Q: The target is Mu-like prophage FluMu protein gp41, from Luteibacter yeojuensis.

Target sequence: MNMEATKLDMEITGQLAVGLPHNGMRHREFVLRAALAGDTIGAQLAYPDGPYSLIAVDQLRRQLVRVGTIPLEQITTDYLSRELLDLDYKVIQAAERRLEKKLMQASAESSTGDASNTSSSVTATD

Starting minibinder: SEEDEGAAEEYISDLREDFRSARGKYERLLPLILENAPREVAIRHIKVAIDMAHYFLSGLAGYRGNPAGQELIREINQAIRRFEAILRRVEAQQ

Predicted complex (target, then binder):
Amino acid sequence: MNMEATKLDMEITGQLAVGLPHNGMRHREFVLRAALAGDTIGAQLAYPDGPYSLIAVDQLRRQLVRVGTIPLEQITTDYLSRELLDLDYKVIQAAERRLEKKLMQASAESSTGDASNTSSSVTATD
Amino acid sequence: SEEDEGAAEEYISDLREDFRSARGKYERLLPLILENAPREVAIRHIKVAIDMAHYFLSGLAGYRGNPAGQELIREINQAIRRFEAILRRVEAQQ
Repeated sequence: MNMEATKLDMEITGQLAVGLPHNGMRHREFVLRAALAGDTIGAQLAYPDGPYSLIAVDQLRRQLVRVGTIPLEQITTDYLSRELLDLDYKVIQAAERRLEKKLMQASAESSTGDASNTSSSVTATD
Repeated sequence: SEEDEGAAEEYISDLREDFRSARGKYERLLPLILENAPREVAIRHIKVAIDMAHYFLSGLAGYRGNPAGQELIREINQAIRRFEAILRRVEAQQ
């Protein structure tokens, strides 16, 4: 199976330009996981009247696996809304774009592998 | 200048990718919500999708004279029109 859990990297690491303040330091290193449909649904249910920008921050919160050594329970939507600079929000968006491209590439390679495997059924050449 | 054009092109390209990603998230969920959720939930979801599109339009305010910006504005407005048509249909249901 080309789509092994350990081979499909659903996370990406990055570094905020300024970072989030916690205990007198700025934490810059983060891990972001791929968005799930449940992240979008959960954020919309949490903020059913919007605005979109708040839903987007809440969705981001759901996808953040780690920021430095900040306890995850302290990384709330309210905390991000107060402390995450817009330029750092854009850094995380860029990381999400990179992660999506990685997953699309991995999926295409699996489909090529499937086509290669399917080549045994379609072309019978494997 | 070439630097200014390059910066604008990169910004618009990034915004286009972000808009398309956000639109896709809302469009993917819309049929599920229309089929499975109470009417009021569907109305709120569509209204937030329209708000999302306006958020991205506001990011293009300084680029209305730029051809790539104009193209993205048209793409966003087309999405707004689609969402508004769906909203009107849902609001008209009994």

A: Every structure and outcome here is a computed prediction, with no binding measured.

Q: The first candidate carries I33V and A49M. Binder I33 grazes target Q44, and A49 has no steady contact. How does predicted binding shift?

A: Upward, so this becomes the parent. Neither new side chain holds onto the target, leaving the gain unexplained by contacts.

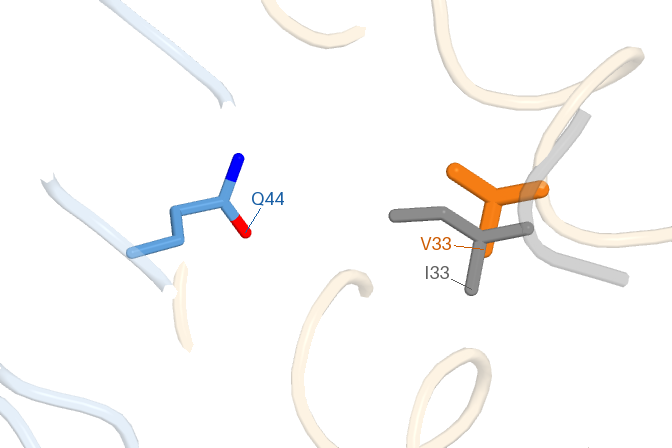
I33V near target Q44, with old side chains gray, new ones orange and target residues blue. These views use one predicted model apiece and draw its polar contacts as dashes; the text follows the consensus of the predictions, so the two can differ.

Q: Binder Y26 rests against target T40, Q44 and Y52, and V48 against I55. Is Y26W with V48Y worth pursuing?

A: No, predicted binding is far worse. The model cannot place the binder confidently, perhaps because two larger rings crowd the interface.

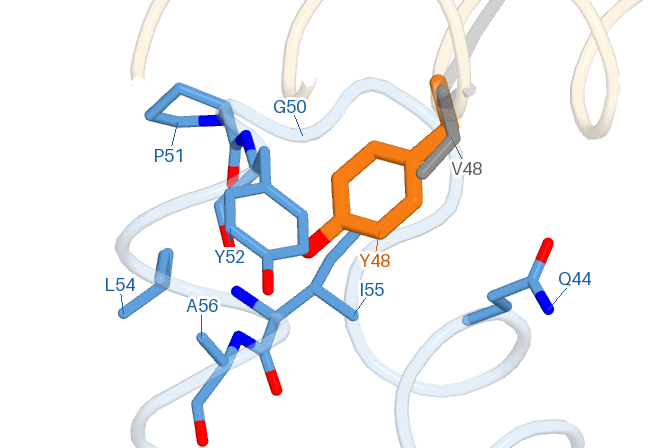
V48Y, overlaid on the parent's pose, near target Q44, Y52 and I55.

Q: S21N changes a hydrogen bond partner of target E100, and Y26Q removes the ring against target Y52. Tighter or looser?

A: Much looser, as modelled. Binder N21 only brushes target E96 and E100, while Q26 hydrogen-bonds to Q44. That bond probably cannot replace a ring's broad packing.

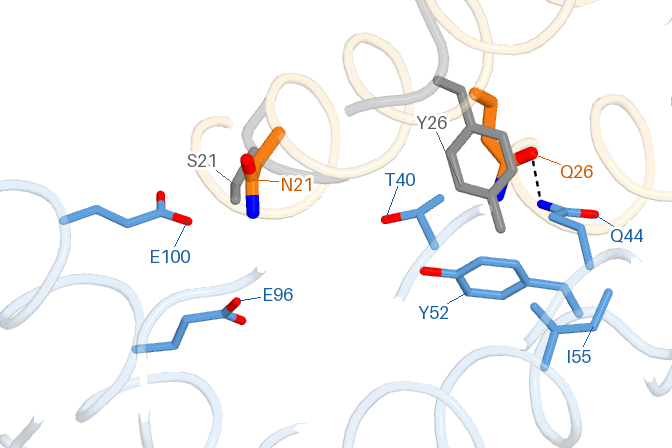
Y26Q and S21N with target Q44, Y52 and E100.

Q: V48A shortens the side chain on target I55, and A53T changes a residue without steady contact. Is that a predicted improvement?

A: No, a large step backward. Binder A48 and H45 pack against target Q44, but D18 leaves Q93. Alanine may be too short to reach target I55.

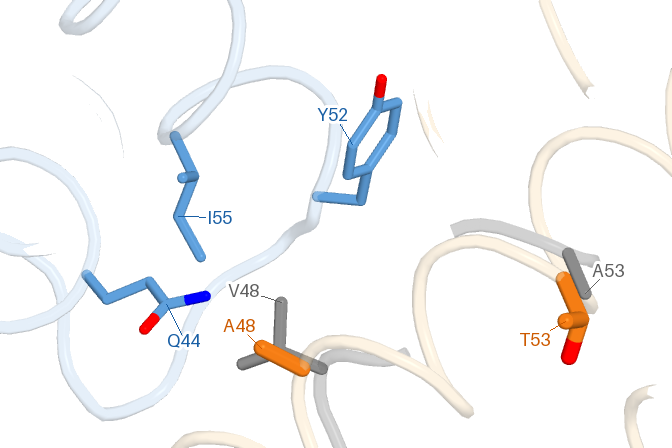
V48A and A53T with target Q44, Y52 and I55.

Q: Binder E17 forms salt bridges with target R97 and K101; D18 bridges to R97 and touches Q93. Are E17I and D18V a gain, a loss or neutral?

A: A large predicted loss. Binder I17 touches target R97 and V18 touches Q93, but their bridges vanish. Hydrocarbon side chains likely suit this positive patch poorly.

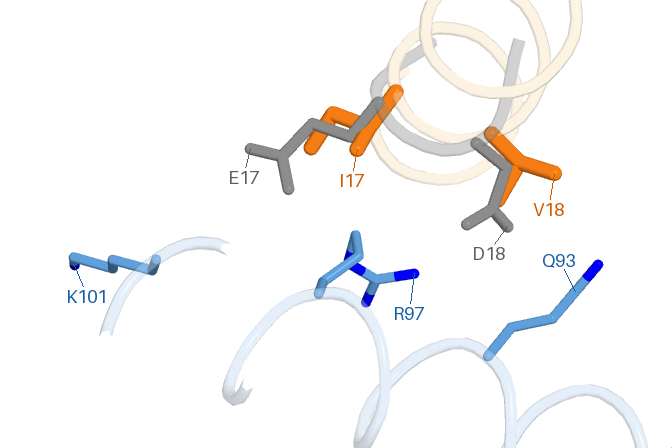
D18V and E17I with target Q93, R97 and K101.

Q: Binder L29 lies against target T40 and I41, and Y55 against Y52 and S53. Does L29S with Y55V retain, exceed or fall short of the parent's binding?

A: It is predicted to fall far short. Binder S29 keeps both neighbours, V55 hardly reaches target Y52, and Y26 and H45 lose contacts with Q44. Smaller side chains presumably bury less surface.

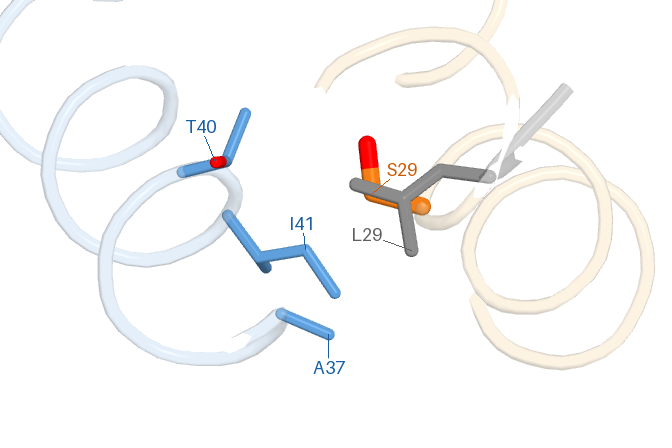
L29S with target A37, T40 and I41.

Q: How does binding shift if L29S comes with Y55D, putting an acid where the ring meets target Y52?

A: Sharply downward in the model. Binder S29 keeps only target I41, and D55 only Y52. Both candidates replace the leucine and the tyrosine, so their costs cannot be separated.

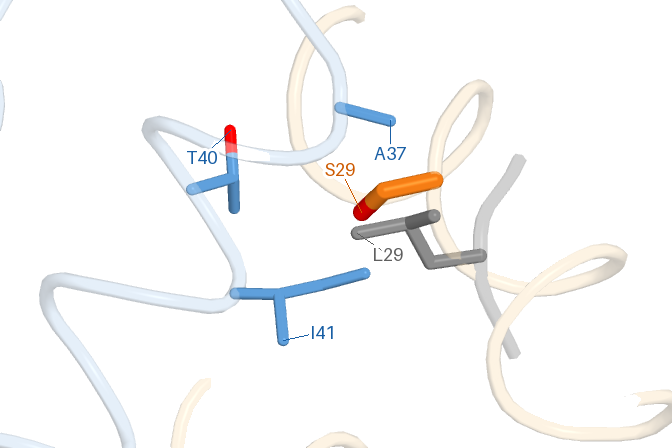
L29S beside target T40 and I41.

Q: D18F removes a bridge to target R97, and R44H changes a residue skimming target P48 and D49. Worth pursuing?

A: No, predicted binding is worse. Binder F18 packs against target Q93, A94 and R97; H44 touches P48 and hydrogen-bonds to Q44's backbone. Added packing may not repay losing a polar partner for target R97.

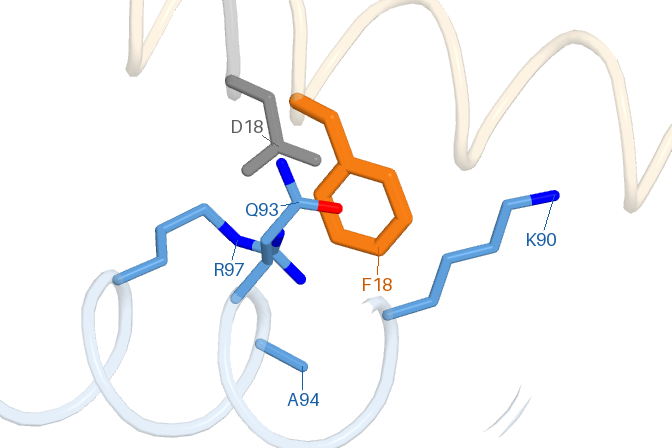
D18F with target Q93, A94 and R97.

Q: Binder D14 forms a salt bridge with target R97, and F56 leans on Y52. Tighter or looser with D14S and F56L?

A: Looser, by prediction. Binder S14 just grazes target K90, and L56 has no steady contact. Although binder D18 gains a bridge to target K90, the two lost anchors probably matter more.

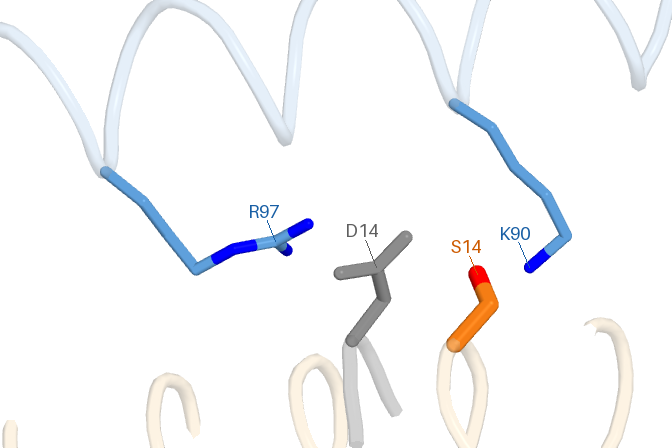
D14S with target K90 and R97.

Q: Y26F removes the hydroxyl from the ring on target T40, Q44 and Y52, and R44T shortens the residue near target P48. An improvement?

A: No, the prediction is roughly equal, and the parent stays. Binder F26 keeps target Q44 and Y52, while T44 meets D49. The ring seems to matter more than its hydroxyl.

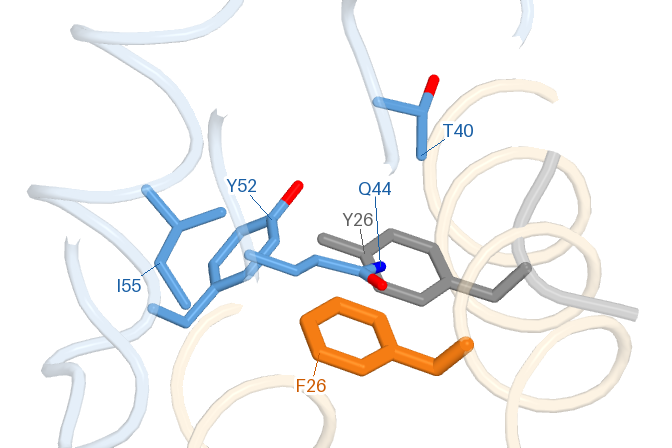
Y26F with target T40, Q44 and Y52.

Q: A22V enlarges a residue barely reaching target Y52, and L29Q puts an amide against target T40 and I41. Gain, loss or neutral?

A: A large computed loss. Binder V22 packs against target Y52, but F56 loses it, and Q29 keeps only T40. As with serine, a polar residue may suit target I41 poorly.

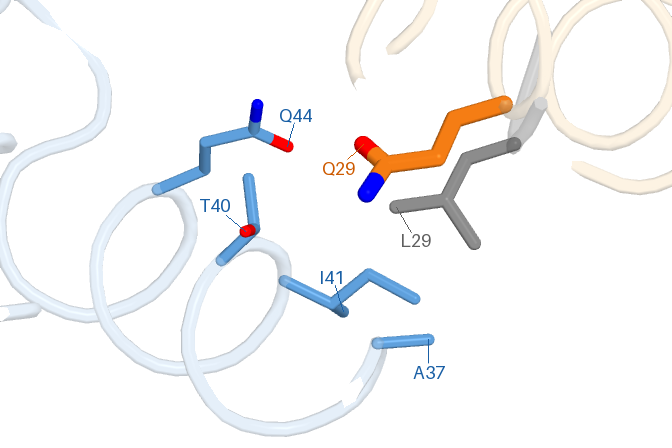
L29Q with target T40, I41 and Q44.

Q: K25T replaces the lysine bridging to target E96, and Y26W enlarges the ring on target Y52. Does binding match, exceed or fall short of the parent's?

A: It falls far short in the prediction. Binder W26 keeps the tyrosine's contacts and adds target I55, but T25 merely skims T40. The missing bridge, the extra bulk or both could be responsible.

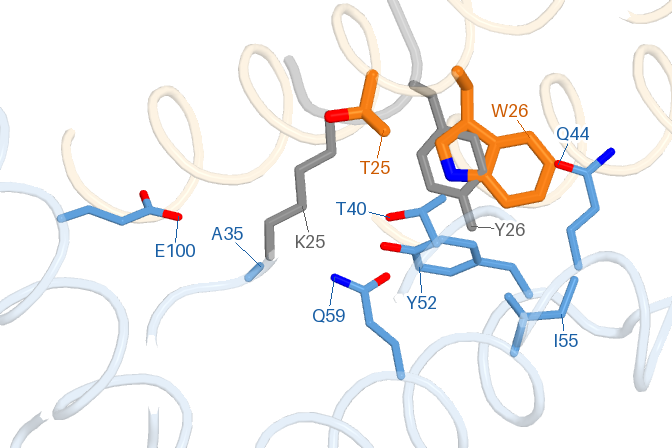
Y26W and K25T with target T40, Y52 and I55.

Q: How does binding shift with K25F and Y26F, at those same positions facing target E96 and Y52?

A: Steeply downward, as computed. Binder F25 moves onto target T40 and I41, F26 keeps Q44 and Y52, and the links from E17 to R97 and S21 to E100 break. Y26F was tolerated alongside R44T, so suspicion falls on losing the lysine.

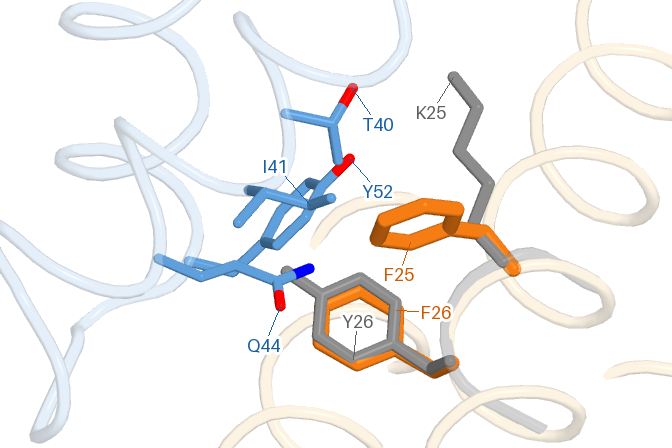
K25F and Y26F near target T40, I41 and Y52, with the parent overlaid on the new pose.

Q: Binder H45 hydrogen-bonds to target Q44, and D51 to the backbone of target Y52. Is H45Y with D51I worth pursuing?

A: No, it is expected to bind far worse, and no reliable pose emerges. Isoleucine's side chain cannot make that backbone bond, though the tyrosine may also contribute.

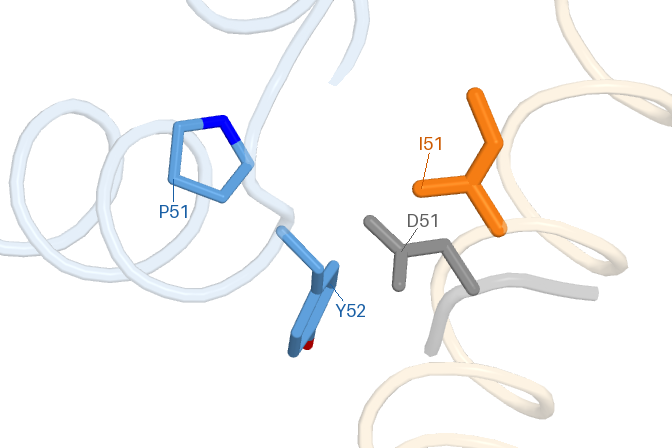
D51I with target P51 and Y52.

Q: H45F removes the hydrogen bond to target Q44, and L15T changes a residue with no steady contact. Tighter or looser?

A: Neither; predicted affinity is about the parent's, and the edits are dropped. Binder F45 packs against target Q44, while T15 stays clear. That bond looks dispensable, hinting that D51I was the costlier edit before.

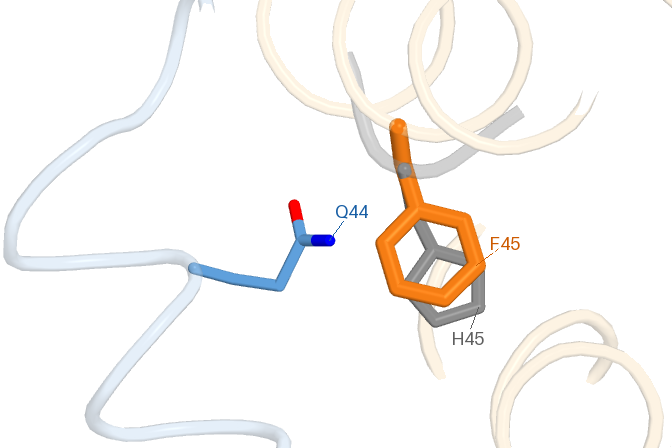
H45F with target Q44.

Q: Binder S21 bonds to target E100, and M52 rests on Y52. Do S21H and M52Q improve on the parent?

A: No, they are modelled as about equal and are not kept. Binder H21 hydrogen-bonds to target E96 and touches R97 and E100; Q52 packs against and bonds to Y52. These gains may offset binder D14 and F56 losing their partners.

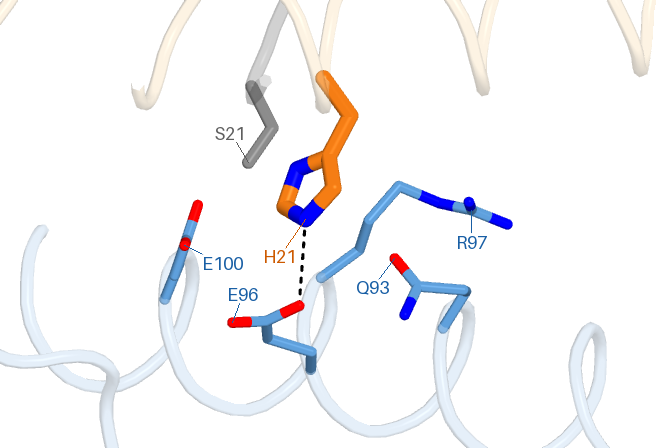
S21H with target E96, R97 and E100.

Q: S21N and K25H change the partners of target E100 and E96. Gain, loss or neutral?

A: A large predicted loss. Binder N21 keeps the bond to target E100, but H25 has no steady contact, and E17 loses its bridge to R97. Histidine, shorter and mostly uncharged, probably cannot stand in for lysine.

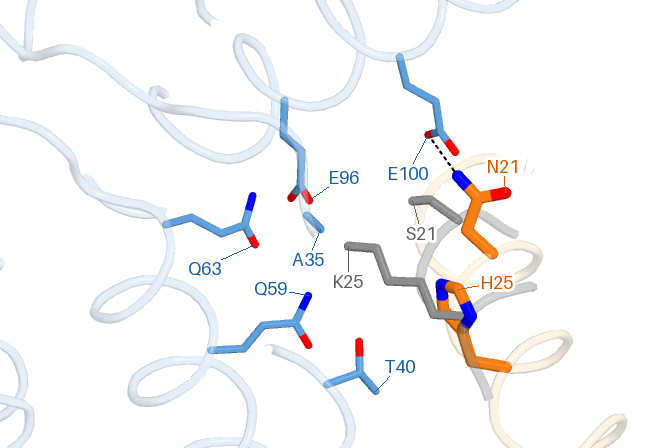
K25H and S21N with target E96 and E100.

Q: V48L lengthens the residue on target I55, and M52E places a charge against target Y52. Does binding hold, rise or fall short?

A: It is predicted to fall far short, with the binder's placement uncertain. Leucine may fit badly, or burying glutamate may be costly where neutral glutamine was tolerated.

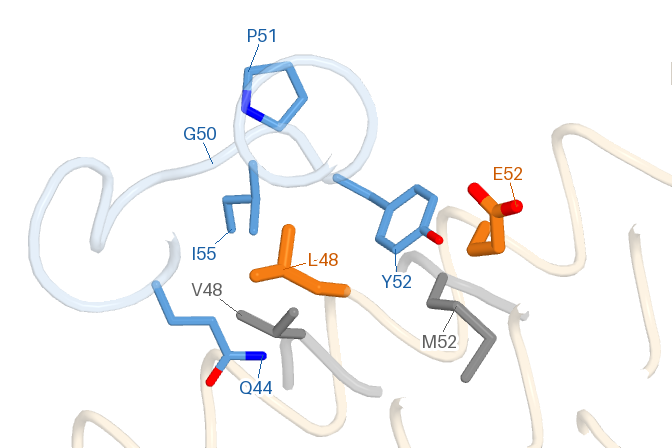
V48L and M52E with target Y52 and I55.

Q: Binder D18 touches target Q93 and bridges to R97, while I80 has no steady contact. How does binding shift with D18N and I80K?

A: Upward in the prediction, making this the parent. Binder N18 keeps both neighbours and hydrogen-bonds to target R97, R44 settles against P48, and K80 stays clear. Position 18 apparently can do without a charge if it keeps a polar bond, though neither edit can be credited alone.

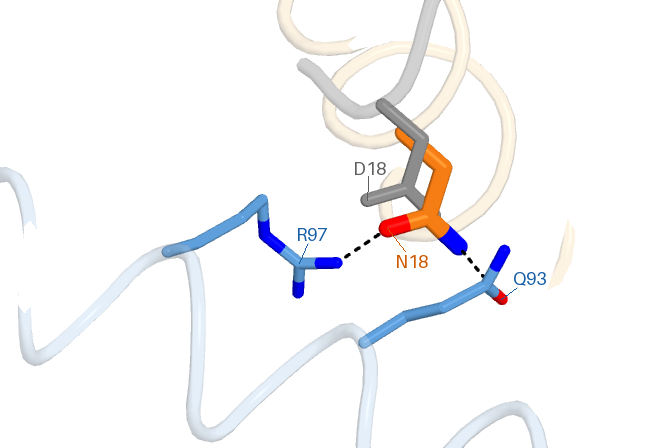
D18N with target Q93 and R97.

Q: Which design is best overall?

A: That one, carrying D18N, I33V, A49M and I80K. It has a confidently modelled interface and is predicted to bind far better than the start.

Final sequence: SEEDEGAAEEYISDLRENFRSARGKYERLLPLVLENAPREVAIRHIKVMIDMAHYFLSGLAGYRGNPAGQELIREINQAKRRFEAILRRVEAQQ

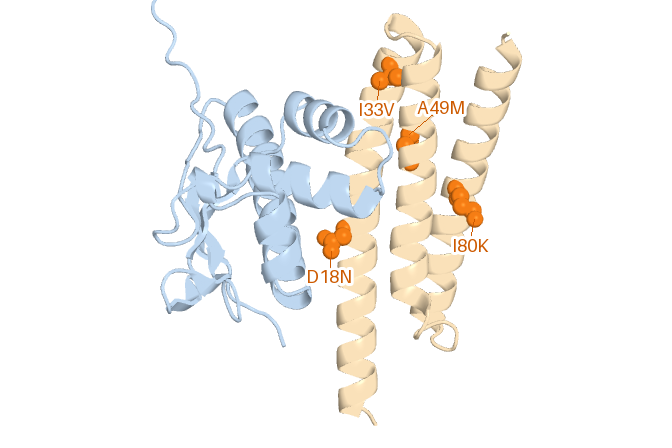
The final complex, with the target pale blue, the binder pale orange and changed side chains as orange spheres.

Q: What does this target want from a binder?

A: The edits all come in pairs, so single positions are inferences. The predictions favor close packing around target Y52, I55 and I41: tyrosine or phenylalanine at binder 26, leucine at 29, valine at 48, an uncharged residue at 52, and rings at 55 and 56, with D51 bonding to the target's backbone.

They also favor polar partners for the target's charges: binder K25 for E96, D14 and E17 near R97, asparagine or aspartate at 18, and serine or histidine at 21. Binder 44 and 45 allow some variation.

They disfavor replacing binder K25, resizing V48, tryptophan at 26, polar residues at 29 and hydrophobic ones at 18. Extra contacts alone do not ensure better predicted binding.